# Nanobody design against the C2 domain of mouse Tensin-2

The target was the C2 tensin-type domain of mouse Tensin-2. Its site combined an acid-rich stretch of helices and loops, bearing a tryptophan, with neighbouring strands.

Target sequence: SSPLFLHYVFVPVLPAFEPNTGFQPFLKIYQSMQLVYTSGVYRIAGPGPQQLCISLEPALLLKGDVMVTCYHKGGQGTDRTLVFRVQFHTCTIHGSRLTFPKDQLDEAWADERFPFQASVEFVFSSS

Starting nanobody (VHH): QVQLVESGGGLVQAGGSLRLSCAASGFTVSSSTMAWYRQAPGKQRELVAAIFRSGSTRYADFVKGRFTISRGNAKNTVYLQMNSLSVEDTAVYYCATHLGGGWTPGGIYWGQGTQVTVSS

Modelled complex:
Amino acid sequence: SSPLFLHYVFVPVLPAFEPNTGFQPFLKIYQSMQLVYTSGVYRIAGPGPQQLCISLEPALLLKGDVMVTCYHKGGQGTDRTLVFRVQFHTCTIHGSRLTFPKDQLDEAWADERFPFQASVEFVFSSS
Amino acid sequence: QVQLVESGGGLVQAGGSLRLSCAASGFTVSSSTMAWYRQAPGKQRELVAAIFRSGSTRYADFVKGRFTISRGNAKNTVYLQMNSLSVEDTAVYYCATHLGGGWTPGGIYWGQGTQVTVSS
């Protein structure tokens, strides 16, 4: 299997988390159970159509087992809520895009705050 | 082999209670998000309750505090305690999980379902 460069993560329809304080997502990406990327904490305020696009600069080189977790950073302290989780192996990817609909998003699949059309998309290039 | 086997359904009078069980094999229930769904004839399958890896729970609005989802880790089993049942609760109830830890695309795994019939 060849390594892949991850260029961005796209969440076109955000969950309806906190109507008053908003949604504060951040990503952690693991390769073979080792943390290889942590995003900054985003702040998505208020109701309305919102989307999240995370550009990885430089692109993240990945090979093998990958786990991507998205958390919502709560109010105080180190508390966080798992929003979704996906796992995949890079050898199963056969193009530049990998899309997970809601029913393939661990945690989110059973969360009514996510609309049924929700998805997460990953964009890769070959190494 | 992932299996989910529901039991505990049956005929019950309105106002009564039932406890559904979902025995899981091929994975550990405490390491997964587990949910109960239901489907009445002619209707879409709908979420009833979920228990997340953290232990937190979520219920559909129609539950109105009548149902409780829980895990029995020693028996690798998920439960749905259903109280104050009404005719509107008549449906096939399904246990479900999502297994996002494999090397193939993940998805929802469903049990065979157990019929709950509430008579007035």
């Amino acid at each position: 299997s060849s390594p892949l460069f991850l260029h961005y993560v796209f969440v076109p329809v955000l969950p309806a988390f906190e109507p008053n304080t908003g949604f504060q997502p951040f990503l952690k990406i693991y390769q073979s159970m080792q943390l290889v990327y942590t995003s900054g904490v985003y702040r998505i305020a208020g109701p309305g159509p919102q989307q999240l696009c995370i550009s990885l600069e430089p692109a993240l080189l990945l090979k093998g087992d990958v786990m991507v977790t998205c958390y919502h950073k709560g109010g105080q302290g180190t508390d966080r809520t798992l929003v979704f989780r996906v796992q995949f192996h890079t050898c199963t990817i056969h193009g530049s895009r990998l899309t997970f609909p809601k029913d393939q998003l661990d945690e989110a699949w059973a969360d009514e705050r996510f609309p049924f059309q929700a998805s997460v998309e990953f964009v890769f290039s070959s190494s | 082999q992932v299996q989910l086997v529901e039991s505990g359904g049956g005929l019950v009078q309105a106002g009564g209670s039932l406890r559904l069980s979902c025995a899981a094999s091929g994975f550990t229930v405490s390491s997964s998000t587990m949910a109960w769904y239901r489907q009445a004839p002619g209707k879409q399958r709908e979420l009833v309750a979920a228990i997340f890896r953290s232990g937190s729970t979520r219920y559909a609005d129609f539950v109105k505090g009548r149902f409780t989802i829980s895990r029995g880790n020693a028996k690798n089993t998920v439960y749905l305690q259903m109280n104050s049942l009404s005719v509107e609760d008549t449906a096939v109830y399904y246990c479900a999980t999502h297994l996002g830890g494999g090397w193939t695309p993940g998805g929802i795994y469903w049990g065979q379902g157990t019929q709950v019939t509430v008579s007035s």

Numbering is sequential along each chain and follows no antibody scheme. All structures and binding changes came from a model's predictions, not from measurements.

In the starting model, binder residues T33, A35, Y37, A96, H98 and I108 surrounded target W109, while the binder's R53 and R58 formed salt bridges with acidic side chains. Each trial altered the working design, meaning the best one so far.

Trial 1. In terms of predicted binding, F52Y with G101N made the binder far inferior to the starting design. Binder F52 in CDR2 had rested against target E107 and A110, while G101 in CDR3 grazed target Q87. The variant had no reliable pose, and the effects of the added hydroxyl and amide could not be separated.

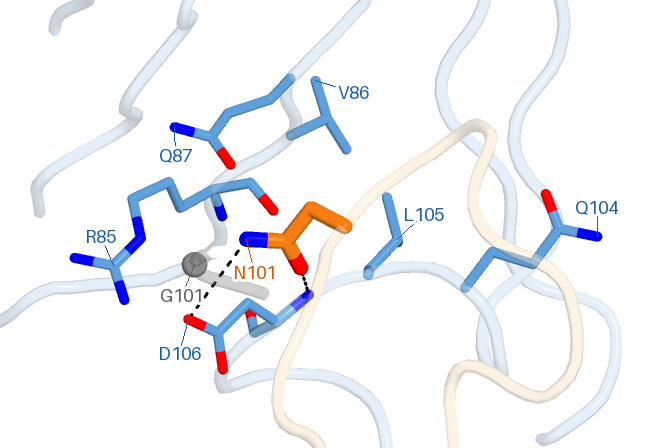
G101N near target Q87, Q104 and D106, with the old binder overlaid on the new pose, the old side chain gray, the new one orange and target residues blue. Dashes in these pictures mark polar contacts in a single prediction; only those that persist from model to model count as bonds in the text.

Trial 2. With H98L and G101H, the complex was expected to be much less stable. Binder H98 in CDR3 had hydrogen-bonded to the backbone of target Q104 and touched target L105, D106 and W109. Leucine cannot make that bond, though replacing a flexible glycine may also have mattered.

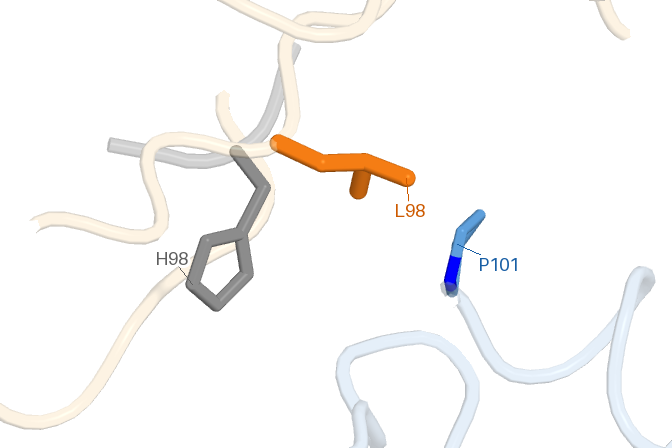
Overlay showing H98L near target P101.

Trial 3. The substitutions were T33K, H98N and W103H, and the modelled hold on the target became far looser. Binder T33 in CDR1 had hydrogen-bonded to target E107 beside W109, and W103 in CDR3 had leaned on target D65. A long lysine may have fitted poorly, but no single substitution could be blamed.

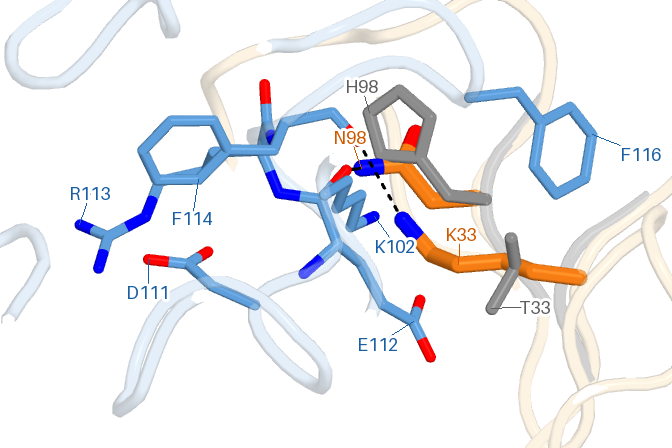
Overlay showing T33K and H98N near target D111, E112 and R113.

Trial 4. As far as predicted binding went, H98A with G100F was strongly detrimental. Alanine removed the histidine's ring and hydrogen-bonding groups. Phenylalanine added bulk in CDR3 where glycine had only brushed target Q87 and D106, possibly crowding the loop.

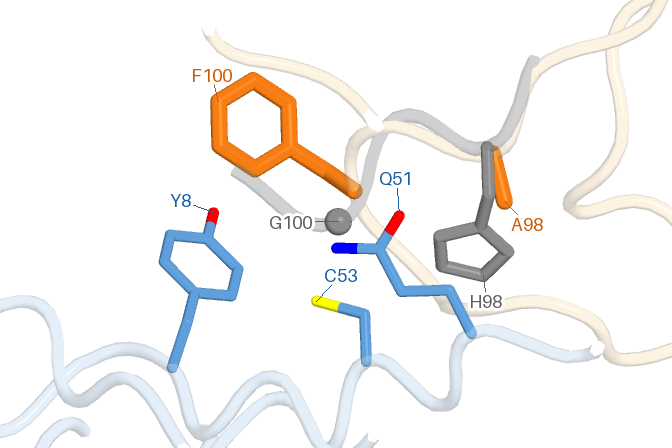
Overlay showing H98A and G100F near target Y8, Q51 and C53.

Trial 5. H98G with I108G gave a binder predicted to be far inferior to the working design. Both CDR3 side chains had lain against target W109, and the isoleucine also met target D103. Two glycines probably uncovered the tryptophan and slackened the loop.

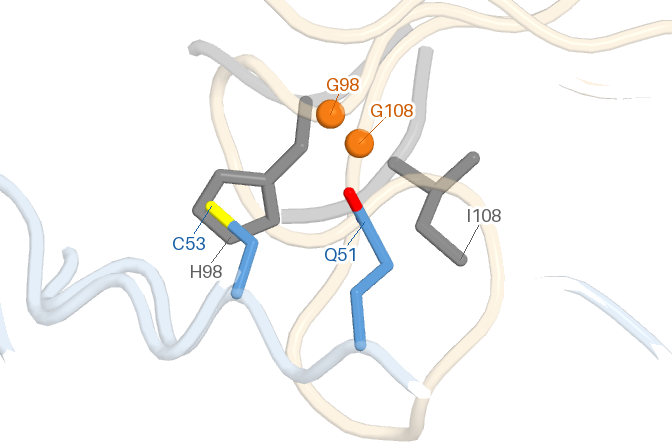
Overlay showing H98G and I108G near target Q51 and C53.

Trial 6. Once the binder acquired G106L and I108E, the modelled complex was much less stable. Binder G106 in CDR3 had skimmed target Q104, perhaps leaving little room for leucine. Glutamate put a negative charge where isoleucine had met target D103 and W109, a likely mismatch with both the acid and the ring.

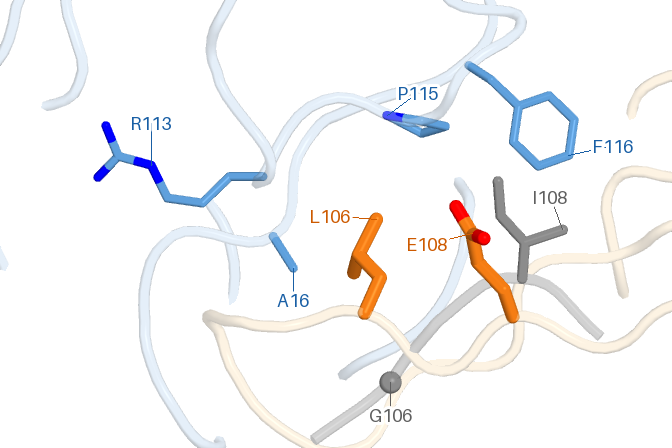
Overlay showing G106L and I108E near target R113, P115 and F116.

Trial 7. The substitutions were H98A and W103Y, and the predicted grip was far looser. The binder gave up the histidine's bond to target Q104 and carried a smaller aromatic ring at the position that had met target D65. No dependable pose emerged to show what the tyrosine did.

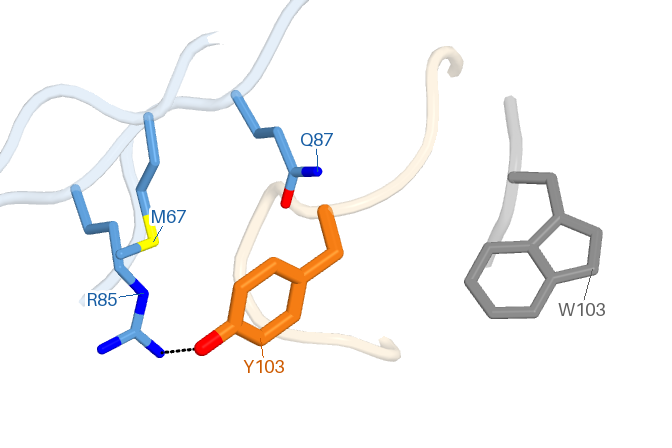
Overlay showing W103Y near target M67, R85 and Q87.

Trial 8. For computed binding, the combination of H98A, G101T and W103Y was detrimental. Binder T101 hydrogen-bonded to the backbone of target Q104, while Y103 bonded to target D65 and the F88 backbone and lay against target Q87 and H89. However, binder A98 kept only the contact with target W109, and binder R53 lost its salt bridge to target E107, though it packed against that residue. G101T alone distinguished this variant from trial 7, so it softened the loss, perhaps by anchoring CDR3. The starting sequence remained the working design.

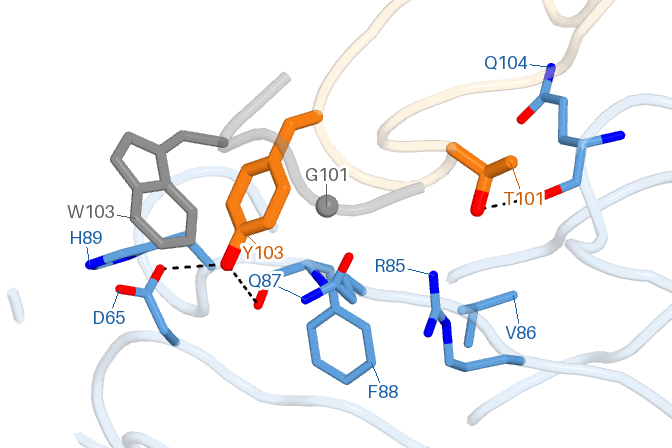
W103Y and G101T near target D65, Q87, F88, H89 and Q104.

Trial 9. In terms of predicted binding, H98N with G100A made the binder superior to the working design. Binder N98 stayed against target W109 and hydrogen-bonded to the backbone of target D103, whereas histidine had bonded to Q104. The new methyl of binder A100 now met target Q104. Binder R53 gained packing against target E107, and binder I108 lost touch with target D103. A compact polar group and a small nonpolar one apparently shared the histidine's job well, and both were carried forward.

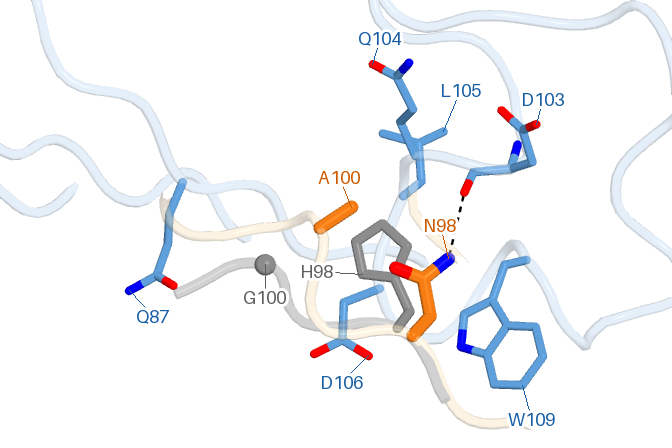
H98N and G100A near target D103, Q104 and W109.

Trial 10. With R58K, N98M and I108Y, the complex was expected to be far less stable. Binder R58 in CDR2 had bridged to target D111 and E112, and lysine kept the charge without arginine's broad bonding group. Methionine could not reproduce the asparagine's bond to target D103, and tyrosine added bulk beside target W109. Any of these could have contributed.

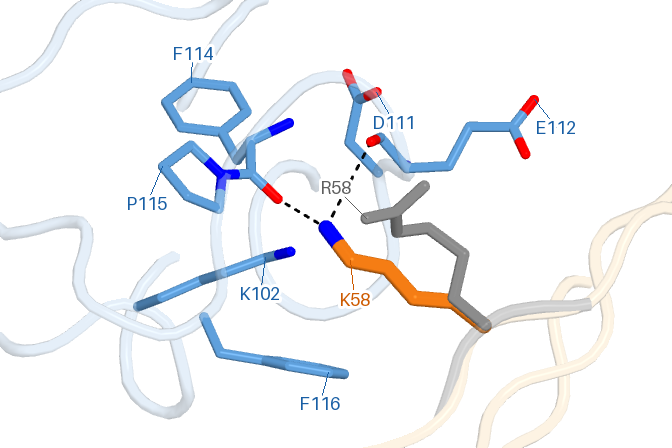
Overlay showing R58K near target D111 and E112.

Trial 11. The substitution was T104S, and the modelled hold became slightly tighter. Neither threonine nor serine at this CDR3 position touched the target consistently, so the contacts did not explain the gain. T104S joined the working design.

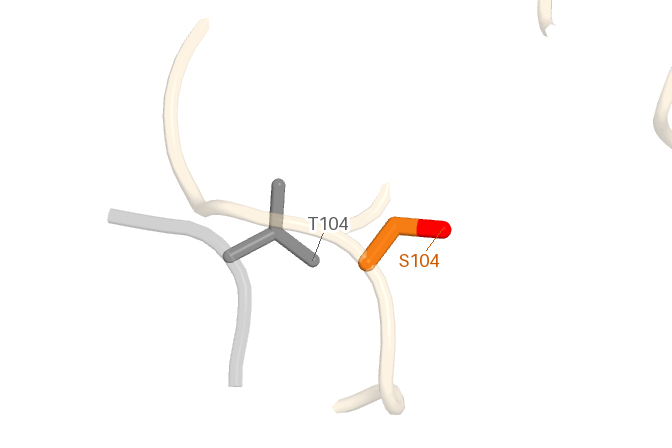
T104S, with no target residue close enough to draw.

Trial 12. As far as predicted binding went, T33H with G102S was highly detrimental. Histidine put a ring where the small threonine had bonded to target E107 and touched W109. Binder G102 in CDR3 had bonded through its backbone to target Q87, possibly in a conformation less comfortable for serine.

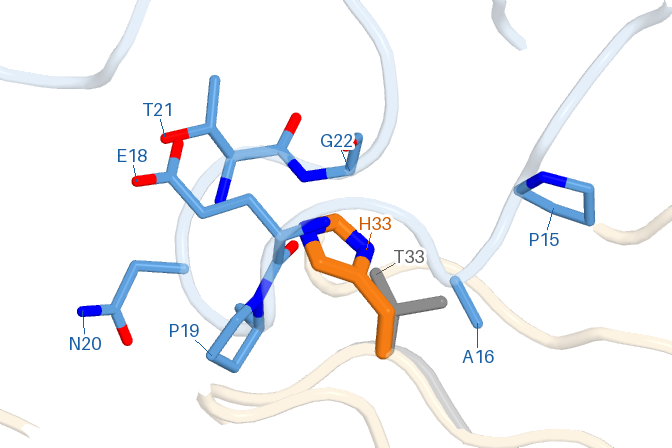
Overlay showing T33H near target E18, P19 and N20.

Trial 13. A35D with T97V left the binder far inferior to the working design in computed binding. Binder A35 in CDR1 had sat against target W109, which T97 in CDR3 scarcely reached. Burying a charged aspartate against that ring was probably costly, although the valine's share was unknown.

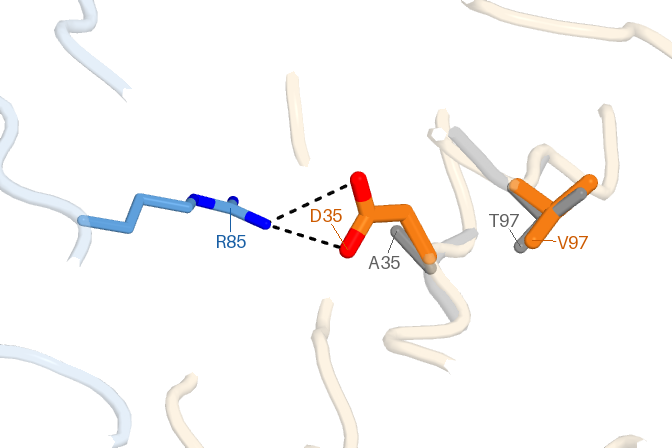
Overlay showing A35D and T97V near target R85.

Trial 14. Once the binder acquired A50S and I108T, the predicted complex was slightly more stable. Binder S50 in CDR2 kept alanine's packing against target A110 and added a hydrogen bond to its backbone. Binder T108 made no lasting contact, whereas isoleucine had met target D103 and W109 in the preceding model. The new bond may have outweighed that loss, and both substitutions were kept.

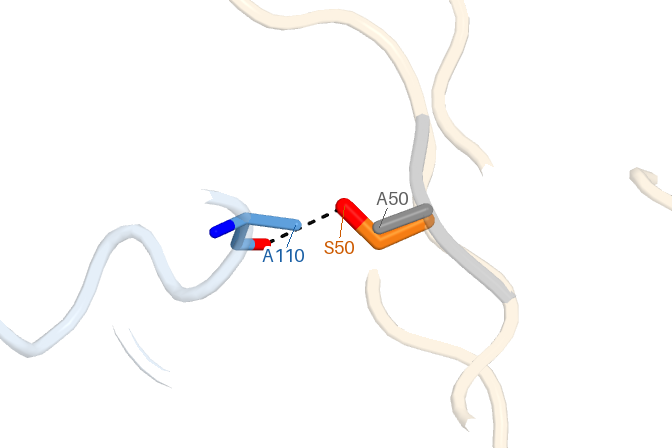
A50S beside target A110.

Trial 15. The substitutions were T97F and N98V, and the computed hold was much looser. Valine lacked the amide with which binder N98 had bonded to the backbone of target D103. Phenylalanine greatly enlarged a residue at the fringe of target W109 and may have distorted the base of CDR3.

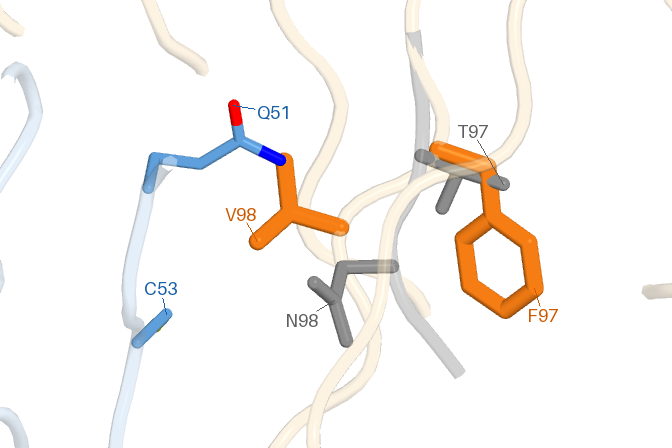
Overlay showing T97F and N98V near target Q51 and C53.

Trial 16. For modelled binding, A96W with T97V was severely detrimental. The methyl of binder A96 in CDR3 had directly met target W109. Since valine is about the size of threonine, the likelier cause was the new tryptophan taking space that the target's ring needed.

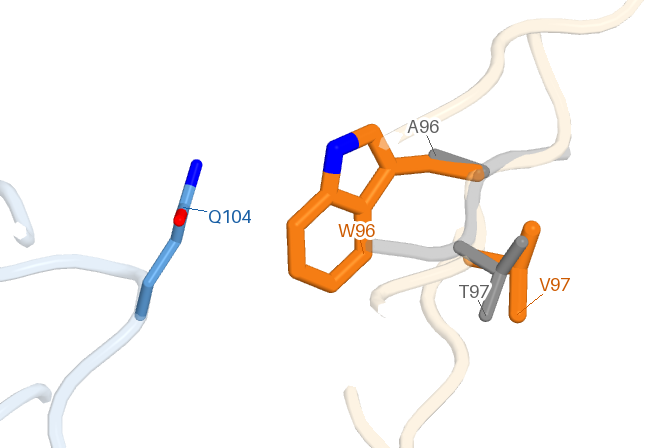
Overlay showing A96W and T97V near target Q104.

Trial 17. In terms of predicted binding, T33R with R53W made the binder far inferior to the working design. Binder R53 in CDR2 had formed salt bridges with target D106 and E107, which tryptophan cannot do. An arginine at binder position 33 did not compensate, perhaps because it was too long for the threonine's place beside target W109.

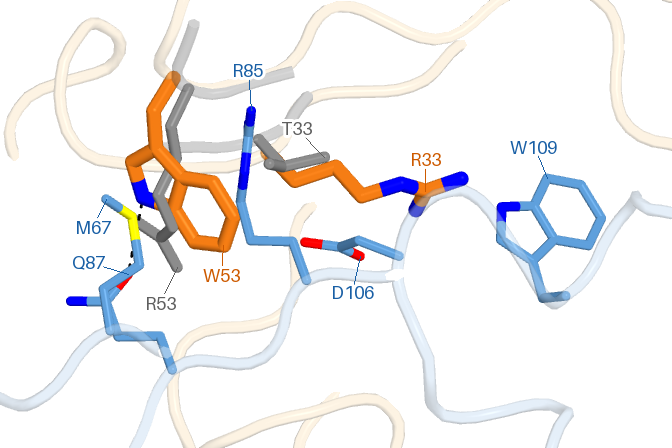
Overlay showing T33R and R53W near target R85, D106 and W109.

Trial 18. With A96Q, the complex was expected to be much less stable. A longer, polar side chain replaced the methyl against target W109, and the binder could no longer be placed with confidence. This lone substitution supported the inference from trial 16 that the position had little spare room.

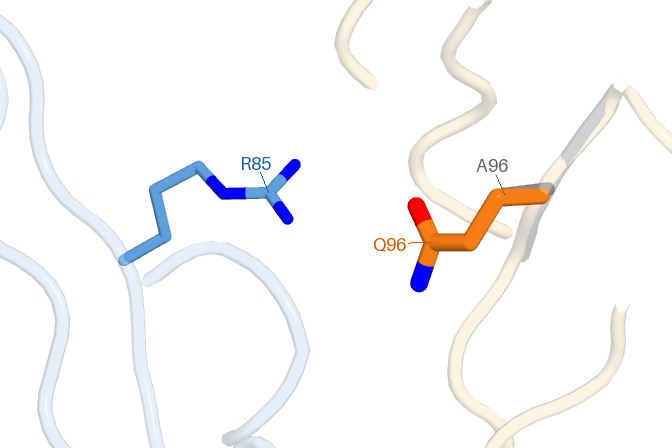
Overlay showing A96Q near target R85.

Trial 19. The substitutions were W103F, G107K and T108I, and the predicted hold became tighter. Binder W103 had by then lost any steady contact, whereas F103 rested on target H89. The restored I108 again met target D103 and W109. Binder K107, much like the glycine before it, only grazed target D103. Nearby, binder P105 gained packing against target F100 and Q104, and binder G106 made a backbone-to-backbone hydrogen bond with target Q104. In exchange, the binder lost R53's packing against target E107, A100's against target Q104 and G102's bond to target Q87. CDR3 appeared to have resettled, and all three substitutions were kept.

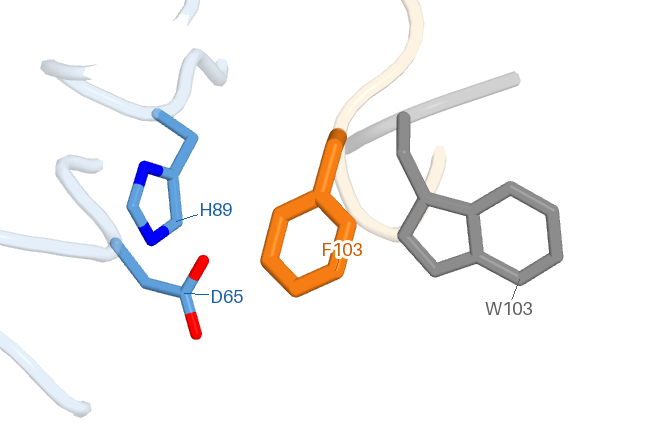
W103F near target D65 and H89.

The best design overall came from trial 19 and carried A50S, H98N, G100A, W103F, T104S and G107K. It was predicted to bind far better than the start, with a confidently modelled interface.

Final sequence: QVQLVESGGGLVQAGGSLRLSCAASGFTVSSSTMAWYRQAPGKQRELVASIFRSGSTRYADFVKGRFTISRGNAKNTVYLQMNSLSVEDTAVYYCATNLAGGFSPGKIYWGQGTQVTVSS

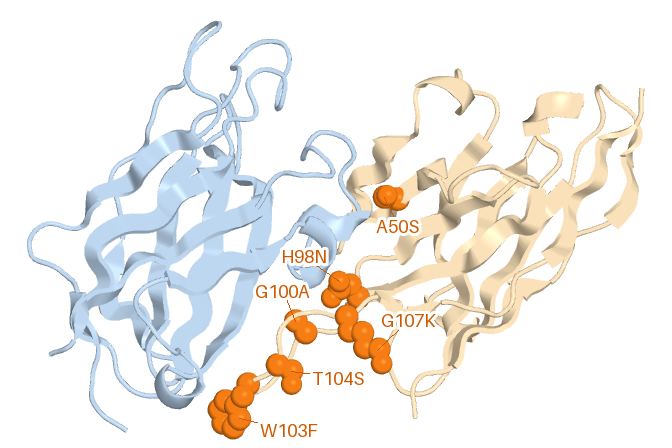
The final complex, with the target pale blue, the binder pale orange and side chains that differ from the start as orange spheres.

The predictions favored a close-fitting, uncharged pocket for target W109, built from binder T33, A35, A96, N98 and I108. The case for staying small was clearest at position 96, while 108 tolerated threonine alongside A50S. Around the pocket, the favored design hydrogen-bonded to the target's backbone through the side chains of Y37, S50 and N98 and the backbone of G106. Binder R53 and R58 supplied positive charge for target D106, E107 and E112, and binder L47, F52, F103 and P105 added nonpolar packing.

The predictions disfavored variants with bulk or charge at binder positions 33, 35 and 96, glycine or nonpolar side chains at 98, glycine, glutamate or tyrosine at 108, or a replacement for either arginine. Most of those substitutions came in combination, so the evidence against any one of them was weaker than the overall preference for leaving target W109 room and giving its polar surroundings matching partners.